# Designing a minibinder against a leopard gecko galectin

Target, a galectin from Eublepharis macularius (possibly one domain of it): MANTLLIKNLKKDANSIQVMGNLTRGAKGFTLSLGADASNLLICFKPDLTNGVILCKYKTGGKDGPEMSYPSSSFTPGTAAKMSFSFIGTEVDTQVTVTLPDNTQFQFNSQVNLDYIAYILVEGDFVVQSVTMA

Starting binder, 78 residues: DDRFAQIKDISIELKDGRVYIKLKYREIEGENDLDSDGEWQDASVTYNKNLEIEDKENWDLPSSQKEAFREIARSFFQ

The two are predicted to dock like this:
């Protein structure tokens, strides 16, 4: 059926999250969302393999923040992929460092401040094999 | 069940049709007792595709937290 992983209601203070899994054959994209719940997302991480970009936004109170675009070719259909997200909060925002499968990194500034990550949703052409939260 | 536990270092893996969960936890006095100096315990559980426990070690978390992990295992099988 749909390639979906949902984690919710996990009360845990996390400084980093690593996700490993497999892109399906012919994969065109997937979305990995991290936050408190479906309406409050620190980051919505969306690799678009068709266009060779990664789209990122945050969500607060059900309302999307600005969508940022980062060029990337680190996701190859039919292969294993590892990515990680580390978080450094300030008084007003959270800096998310995204580490891609080829170990390159980019920074995404989220206007969402969370005490903990309680919600992980993965949708699309990516089958999750492991999640590690430290 | 009215116990509280802090949890850290969570690892969840789907392998060979099973979900393996490993973590560290410690009991705390109340939901907001984050300054506890108690010892961290290693704990683990393995679920099969029917969400039956096939193996466990120190899997004595408060019931609500155990149920949350069972729901996570369900999601890996979908």
């Amino acid at each position: 059926m749909a390639n979906t992983l949902l984690i919710k209601n996990l009360k845990k203070d996390a400084n980093s999250i690593q996700v490993m899994g497999n892109l399906t054959r012919g994969a065109k994209g997937f979305t990995l969302s991290l936050g408190a719940d479906a309406s409050n997302l620190l980051i919505c991480f969306k690799p678009d393999l068709t266009n060779g970009v990664i789209l990122c936004k945050y969500k607060t109170g059900g309302k999307d923040g600005p969508e940022m675009s980062y060029p990337s070719s680190s996701f190859t259909p039919g292969t294993a992929a590892k990515m990680s997200f580390s978080f450094i909060g300030t008084e007003v925002d959270t800096q998310v460092t995204v580490t891609l499968p080829d170990n390159t990194q980019f920074q995404f500034n989220s206007q969402v401040n969370l005490d903990y990550i309680a919600y992980i949703l993965v949708e699309g052409d990516f089958v999750v094999q492991s999640v590690t939260m430290a | 069940d009215d116990r509280f536990a802090q949890i850290k270092d969570i690892s969840i893996e789907l392998k060979d049709g099973r979900v393996y969960i490993k973590l560290k936890y410690r009991e705390i006095e109340g939901e907001n007792d984050l300054d506890s100096d108690g010892e961290w315990q290693d704990a683990s559980v393995t679920y099969n595709k029917n969400l039956e426990i096939e193996d466990k070690e120190n899997w004595d978390l408060p019931s609500s937290q155990k149920e949350a992990f069972r729901e996570i295992a369900r999601s890996f099988f979908q």

The site spans target residues T4 to D13, a strand running into a loop, and the target strand from V128 to A134. The binder's second strand pairs with the latter through backbone hydrogen bonds, while its helix rests against target L5, L6, I7, L10 and V128.

All structures and effects here come from computer prediction, and none has been confirmed by experiment. Each trial edits the baseline, the best design so far. Residues belong to the binder unless marked as the target's.

## The first strand and the helix

Trial 1. What do I7L and I72T do together? In the first strand, I7 grazes target K12, and in the helix, I72 packs against target I7.

Result: The pair ranks far better and becomes the baseline. The pose shifts: L7 brushes target residues 7 to 10, T72 packs on target L5, I10 leaves target K12, and S75 loses its hydrogen bond to target L6. The reshaped side chains may allow better seating, but neither edit can be credited alone.

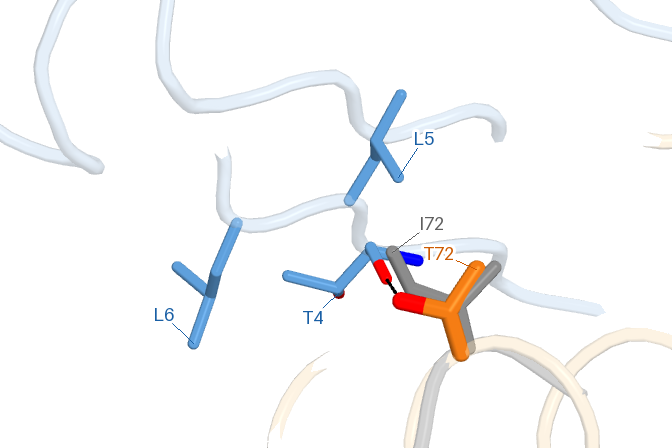
I72T by target T4, L5 and L6, old binder laid onto the new pose; close-ups show old side chains gray, new ones orange and target residues blue. Here and below, any dashes link polar atoms that lie close in one sampled model; the text follows the consensus of the predictions, so the two can differ.

Trial 2. How do K8V and Q65T fare? K8, in the first strand, has no steady target contact, and Q65, in the helix, lightly touches target K8.

Result: The variant falls far behind in the prediction, with no reliable pose. The old contacts are too slight to explain this.

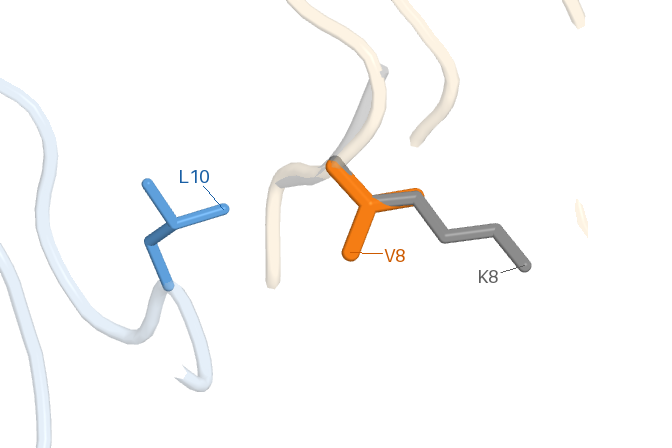
K8V near target L10, laid onto the earlier pose.

Trial 3. What follows from A5V? A5, in the first strand, hydrogen-bonds through its backbone to target N9.

Result: It ranks far worse. V5 holds no steady contact, and I10 stops packing on target M133. A branched side chain may disturb how this strand sits.

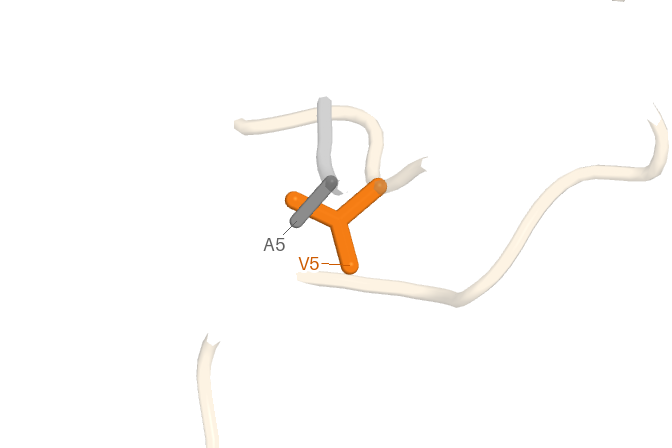
A5V, with no target residue close enough to draw.

Trial 4. What about L7S, where leucine skims target I7, K8, N9 and L10?

Result: A far weaker binder is expected, and the model cannot place it confidently. Small, polar serine probably gives up useful hydrophobic bulk.

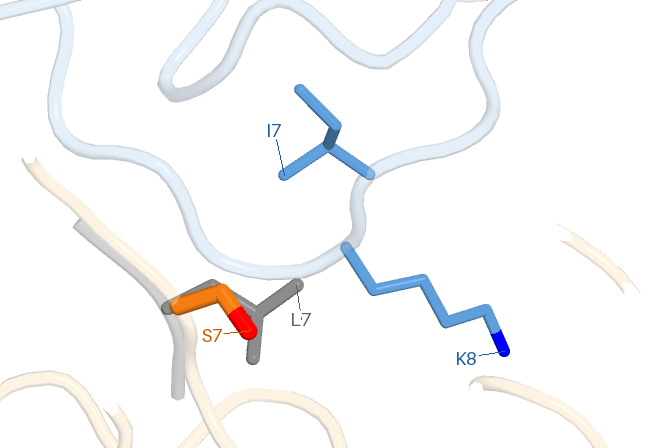
L7S near target I7 and K8, laid onto the earlier pose.

## The paired strand and its neighbors

Trial 5. What happens with E13D and K15N, both in the second strand? E13 packs on target S130, while K15 has no lasting contact.

Result: This pair ranks worse. In a different pose, the new aspartate packs and forms a salt bridge with target K8 and hydrogen-bonds to target N9; N15 stays free. Both new residues favor strands less, which may unsettle the pairing.

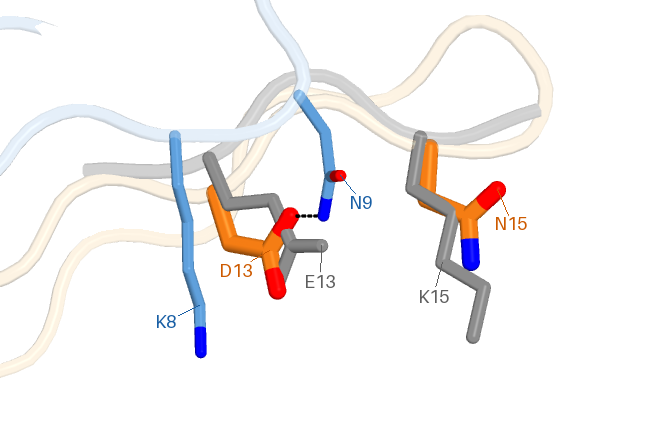
E13D and K15N with target K8 and N9, old binder laid onto the new pose.

Trial 6. How does the binder respond to K8M with L14F? K8 lacks a steady partner, and the backbone of L14 hydrogen-bonds to that of target Q129.

Result: The prediction puts it far behind and finds no dependable pose. The aromatic ring might crowd the pairing, but K8M could equally be responsible.

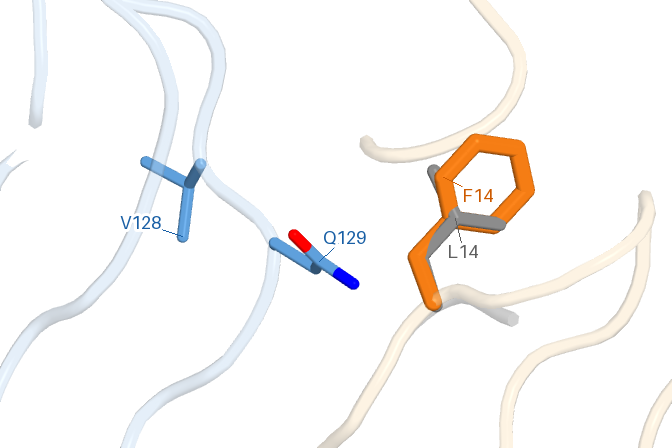
L14F beside target V128 and Q129.

Trial 7. What does I10A change? I10, in the second strand, packs on target I7 and M133 and shares a backbone hydrogen bond with the latter.

Result: The design ranks far worse. The backbone bond survives, but the packing goes, probably leaving a hydrophobic gap. Elsewhere, S11 meets target T132, Q65 bonds to the backbone of target K8, and R26 nears the like charge of target K11.

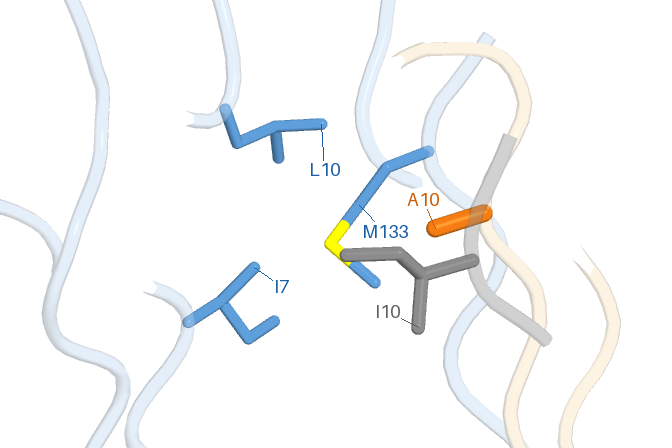
I10A with target I7, L10 and M133.

Trial 8. What is the effect of S75V in the helix, where serine just reaches target A2, N3 and T4?

Result: It comes out far behind, without a trustworthy pose. Valine is bulkier, lacks a hydroxyl and suits helices poorly, any of which could matter.

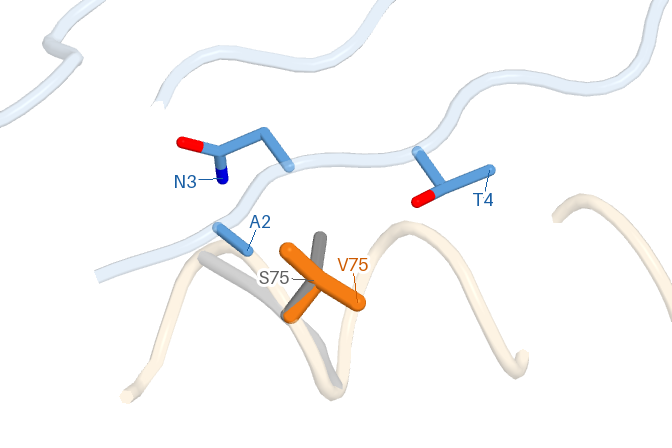
S75V near target A2, N3 and T4, laid onto the earlier pose.

Trial 9. How does L14P fare, given the backbone bond between L14 and target Q129?

Result: The ranking is far worse, and no convincing pose emerges. Proline has no amide hydrogen and bends strands, so it likely breaks the pairing.

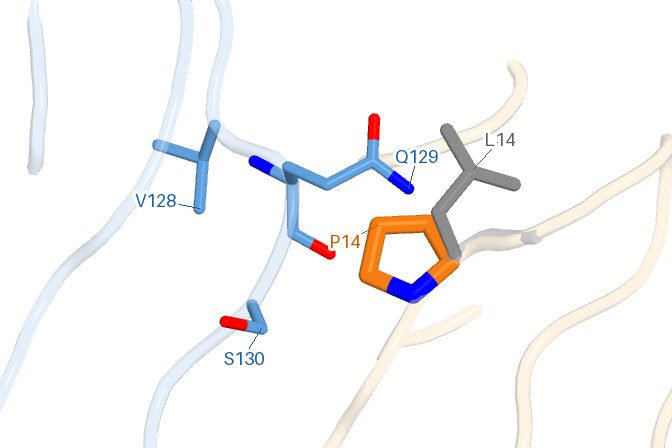
L14P near target V128, Q129 and S130, laid onto the earlier pose.

Trial 10. What comes of E13I, where glutamate lies against target S130?

Result: The model predicts a far weaker binder. Isoleucine still packs on target S130, so contacts do not explain the drop. A long, polar side chain may suit this spot better.

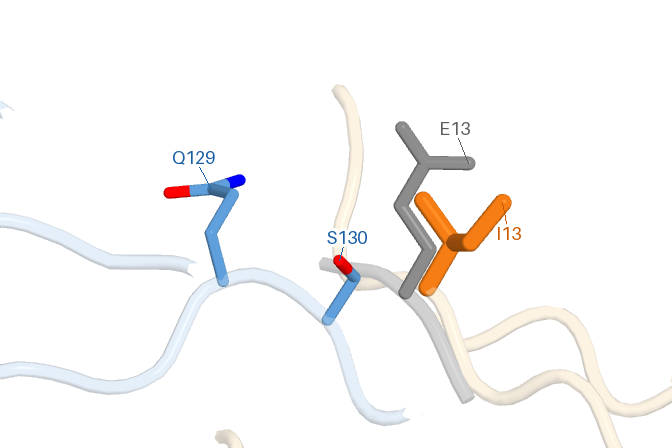
E13I beside target Q129 and S130.

Trial 11. What does F76L do? This helix phenylalanine packs on target V128 and Q129.

Result: The variant ranks far worse, and its placement is uncertain. Leucine is also hydrophobic, so the ring's size and flat shape probably matter.

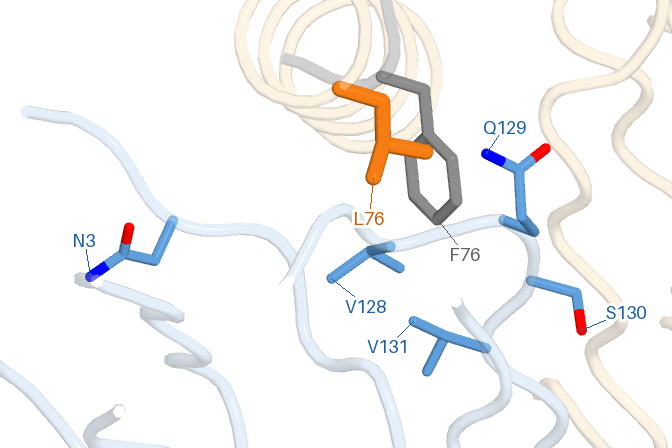
F76L with target N3, V128, Q129, S130 and V131.

Trial 12. What happens with L14K, at the residue whose backbone bonds to target Q129?

Result: Lysine comes out ahead in the prediction and joins the baseline. The backbone bond persists, and S75 gains packing on target L5. Flexible lysine may suit a partly exposed position while preserving the pairing, though it makes no steady side-chain contact.

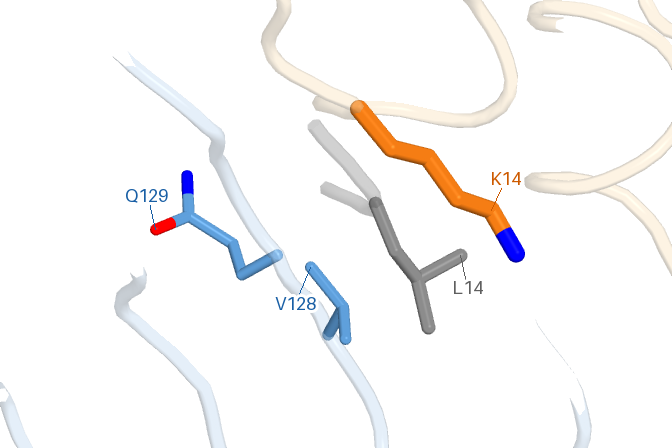
L14K beside target V128 and Q129.

## Around the target's loop

Trial 13. What does E31A do? E31, in a binder loop, formed a salt bridge with target K11 at the start and now only grazes it.

Result: The two rank about level, so the baseline keeps E31. Alanine also grazes target K11, while Q6 gains a hydrogen bond to target D13 and A68 packs on target N9. The charge seems to contribute little.

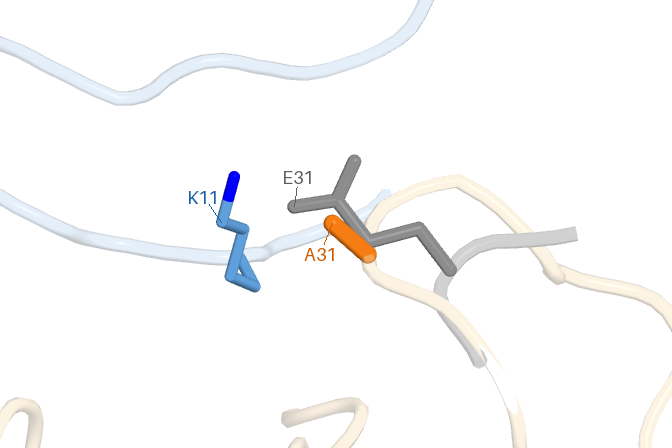
E31A near target K11, old binder laid onto the new pose.

Trial 14. How about F69L, where the helix phenylalanine rests on target L10?

Result: A stronger binder is expected, and the edit is carried forward. L69 keeps that contact, while L7 now packs on target L10 too and forms a backbone bond with target D13. The smaller side chain may let the first strand settle against the loop.

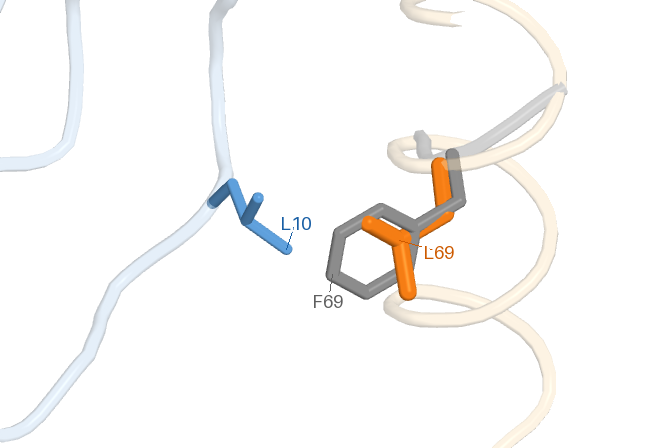
F69L against target L10.

## The helix face and the hydrophobic patch

Trial 15. What follows from S75K? In this baseline, S75 packs on target L6 and hydrogen-bonds to its backbone.

Result: It ranks far worse. The binder adopts another pose, in which K75 merely brushes target M133. Together with S75V, this suggests a close fit that needs a small, polar residue.

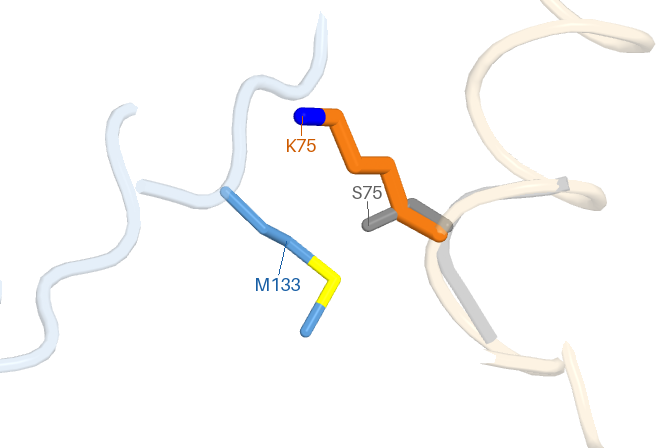
S75K near target M133, old binder laid onto the new pose.

Trial 16. What about E71I, at a helix position with no steady target contact?

Result: The prediction places it far behind. I71 grazes target L6 and the pose shifts, bringing I10, T72 and S75 onto target I7, L5 and N3 respectively. L7 loses target L10 and D13, and I10 loses target K12. The added hydrophobic surface may draw the binder away from the loop.

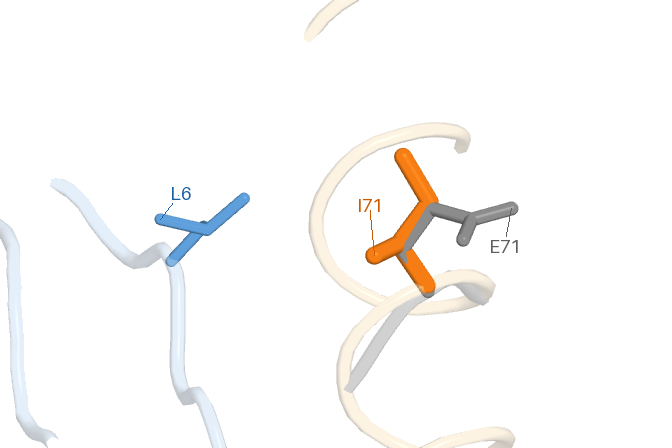
E71I near target L6, old binder laid onto the new pose.

Trial 17. How does I10L fare? I10 now packs on target K12 and M133 and bonds to the backbone of the latter.

Result: Leucine ranks far worse. It keeps the backbone bond but packs on target I7 instead. As the pose shifts, L7 and D9 lose backbone bonds to target D13 and M133 respectively, and L69 leaves target L10. Since leucine matches isoleucine in size, shape appears to count as well as bulk.

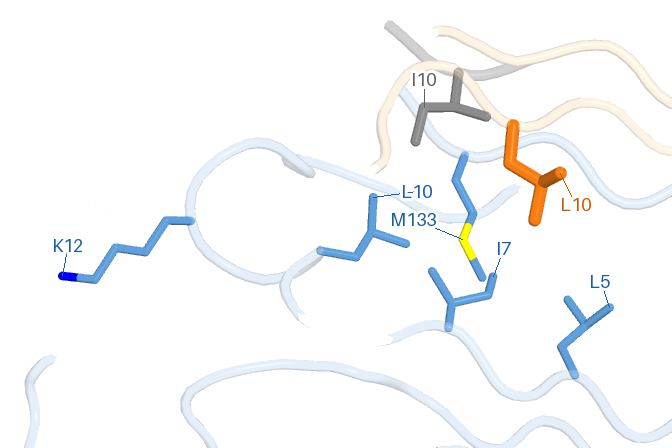
I10L with target L5, I7, L10, K12 and M133.

Trial 18. What does L7A do? L7 packs on target L10 and K12 and pairs its backbone with target D13.

Result: The variant comes out far behind. In a shifted pose, A7 only skims target residues 7 to 10. I10 loses target K12, L69 loses target L10, and T72 trades packing on target I7 for a bond to the backbone of target T4. As with serine, the side chain seems too short to anchor this region.

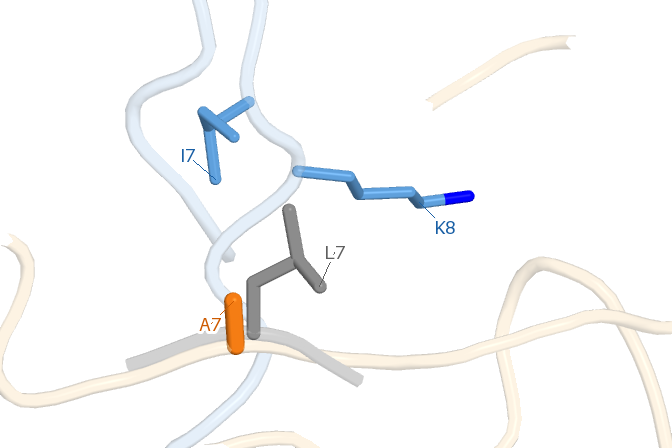
L7A near target I7 and K8, old binder laid onto the new pose.

## What this target wants

The best design carries I7L, L14K, F69L and I72T. It ranks far better than the start, and its interface is predicted with confidence.

Final binder: DDRFAQLKDISIEKKDGRVYIKLKYREIEGENDLDSDGEWQDASVTYNKNLEIEDKENWDLPSSQKEALRETARSFFQ

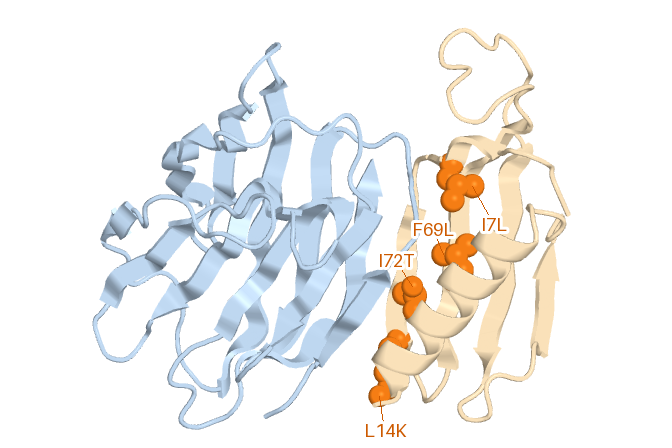
The final complex, target pale blue and binder pale orange, with side chains that differ from the start as orange spheres.

The predictions favor an intact backbone pairing, with D9 and I10 bonded to target M133, I12 to target V131 and K14 to target Q129. Along this stretch, they prefer isoleucine at 10, glutamate at 13 against target S130, and lysine at 14.

At the target's loop, they favor leucines at 7 and 69, both packed on target L10, with L7 and Q6 bonding to target D13. The helix does best with small, polar S75 against target L6 and aromatic F76 on target L5 and V128. T72 packs on target I7, though that edit was never tested alone, and the charge of E31 appears dispensable.

The predictions argue against shrinking positions 7, 10 or 76, reshaping I10, enlarging A5 or S75, putting proline in the paired strand, and replacing E13 or E71 with isoleucine.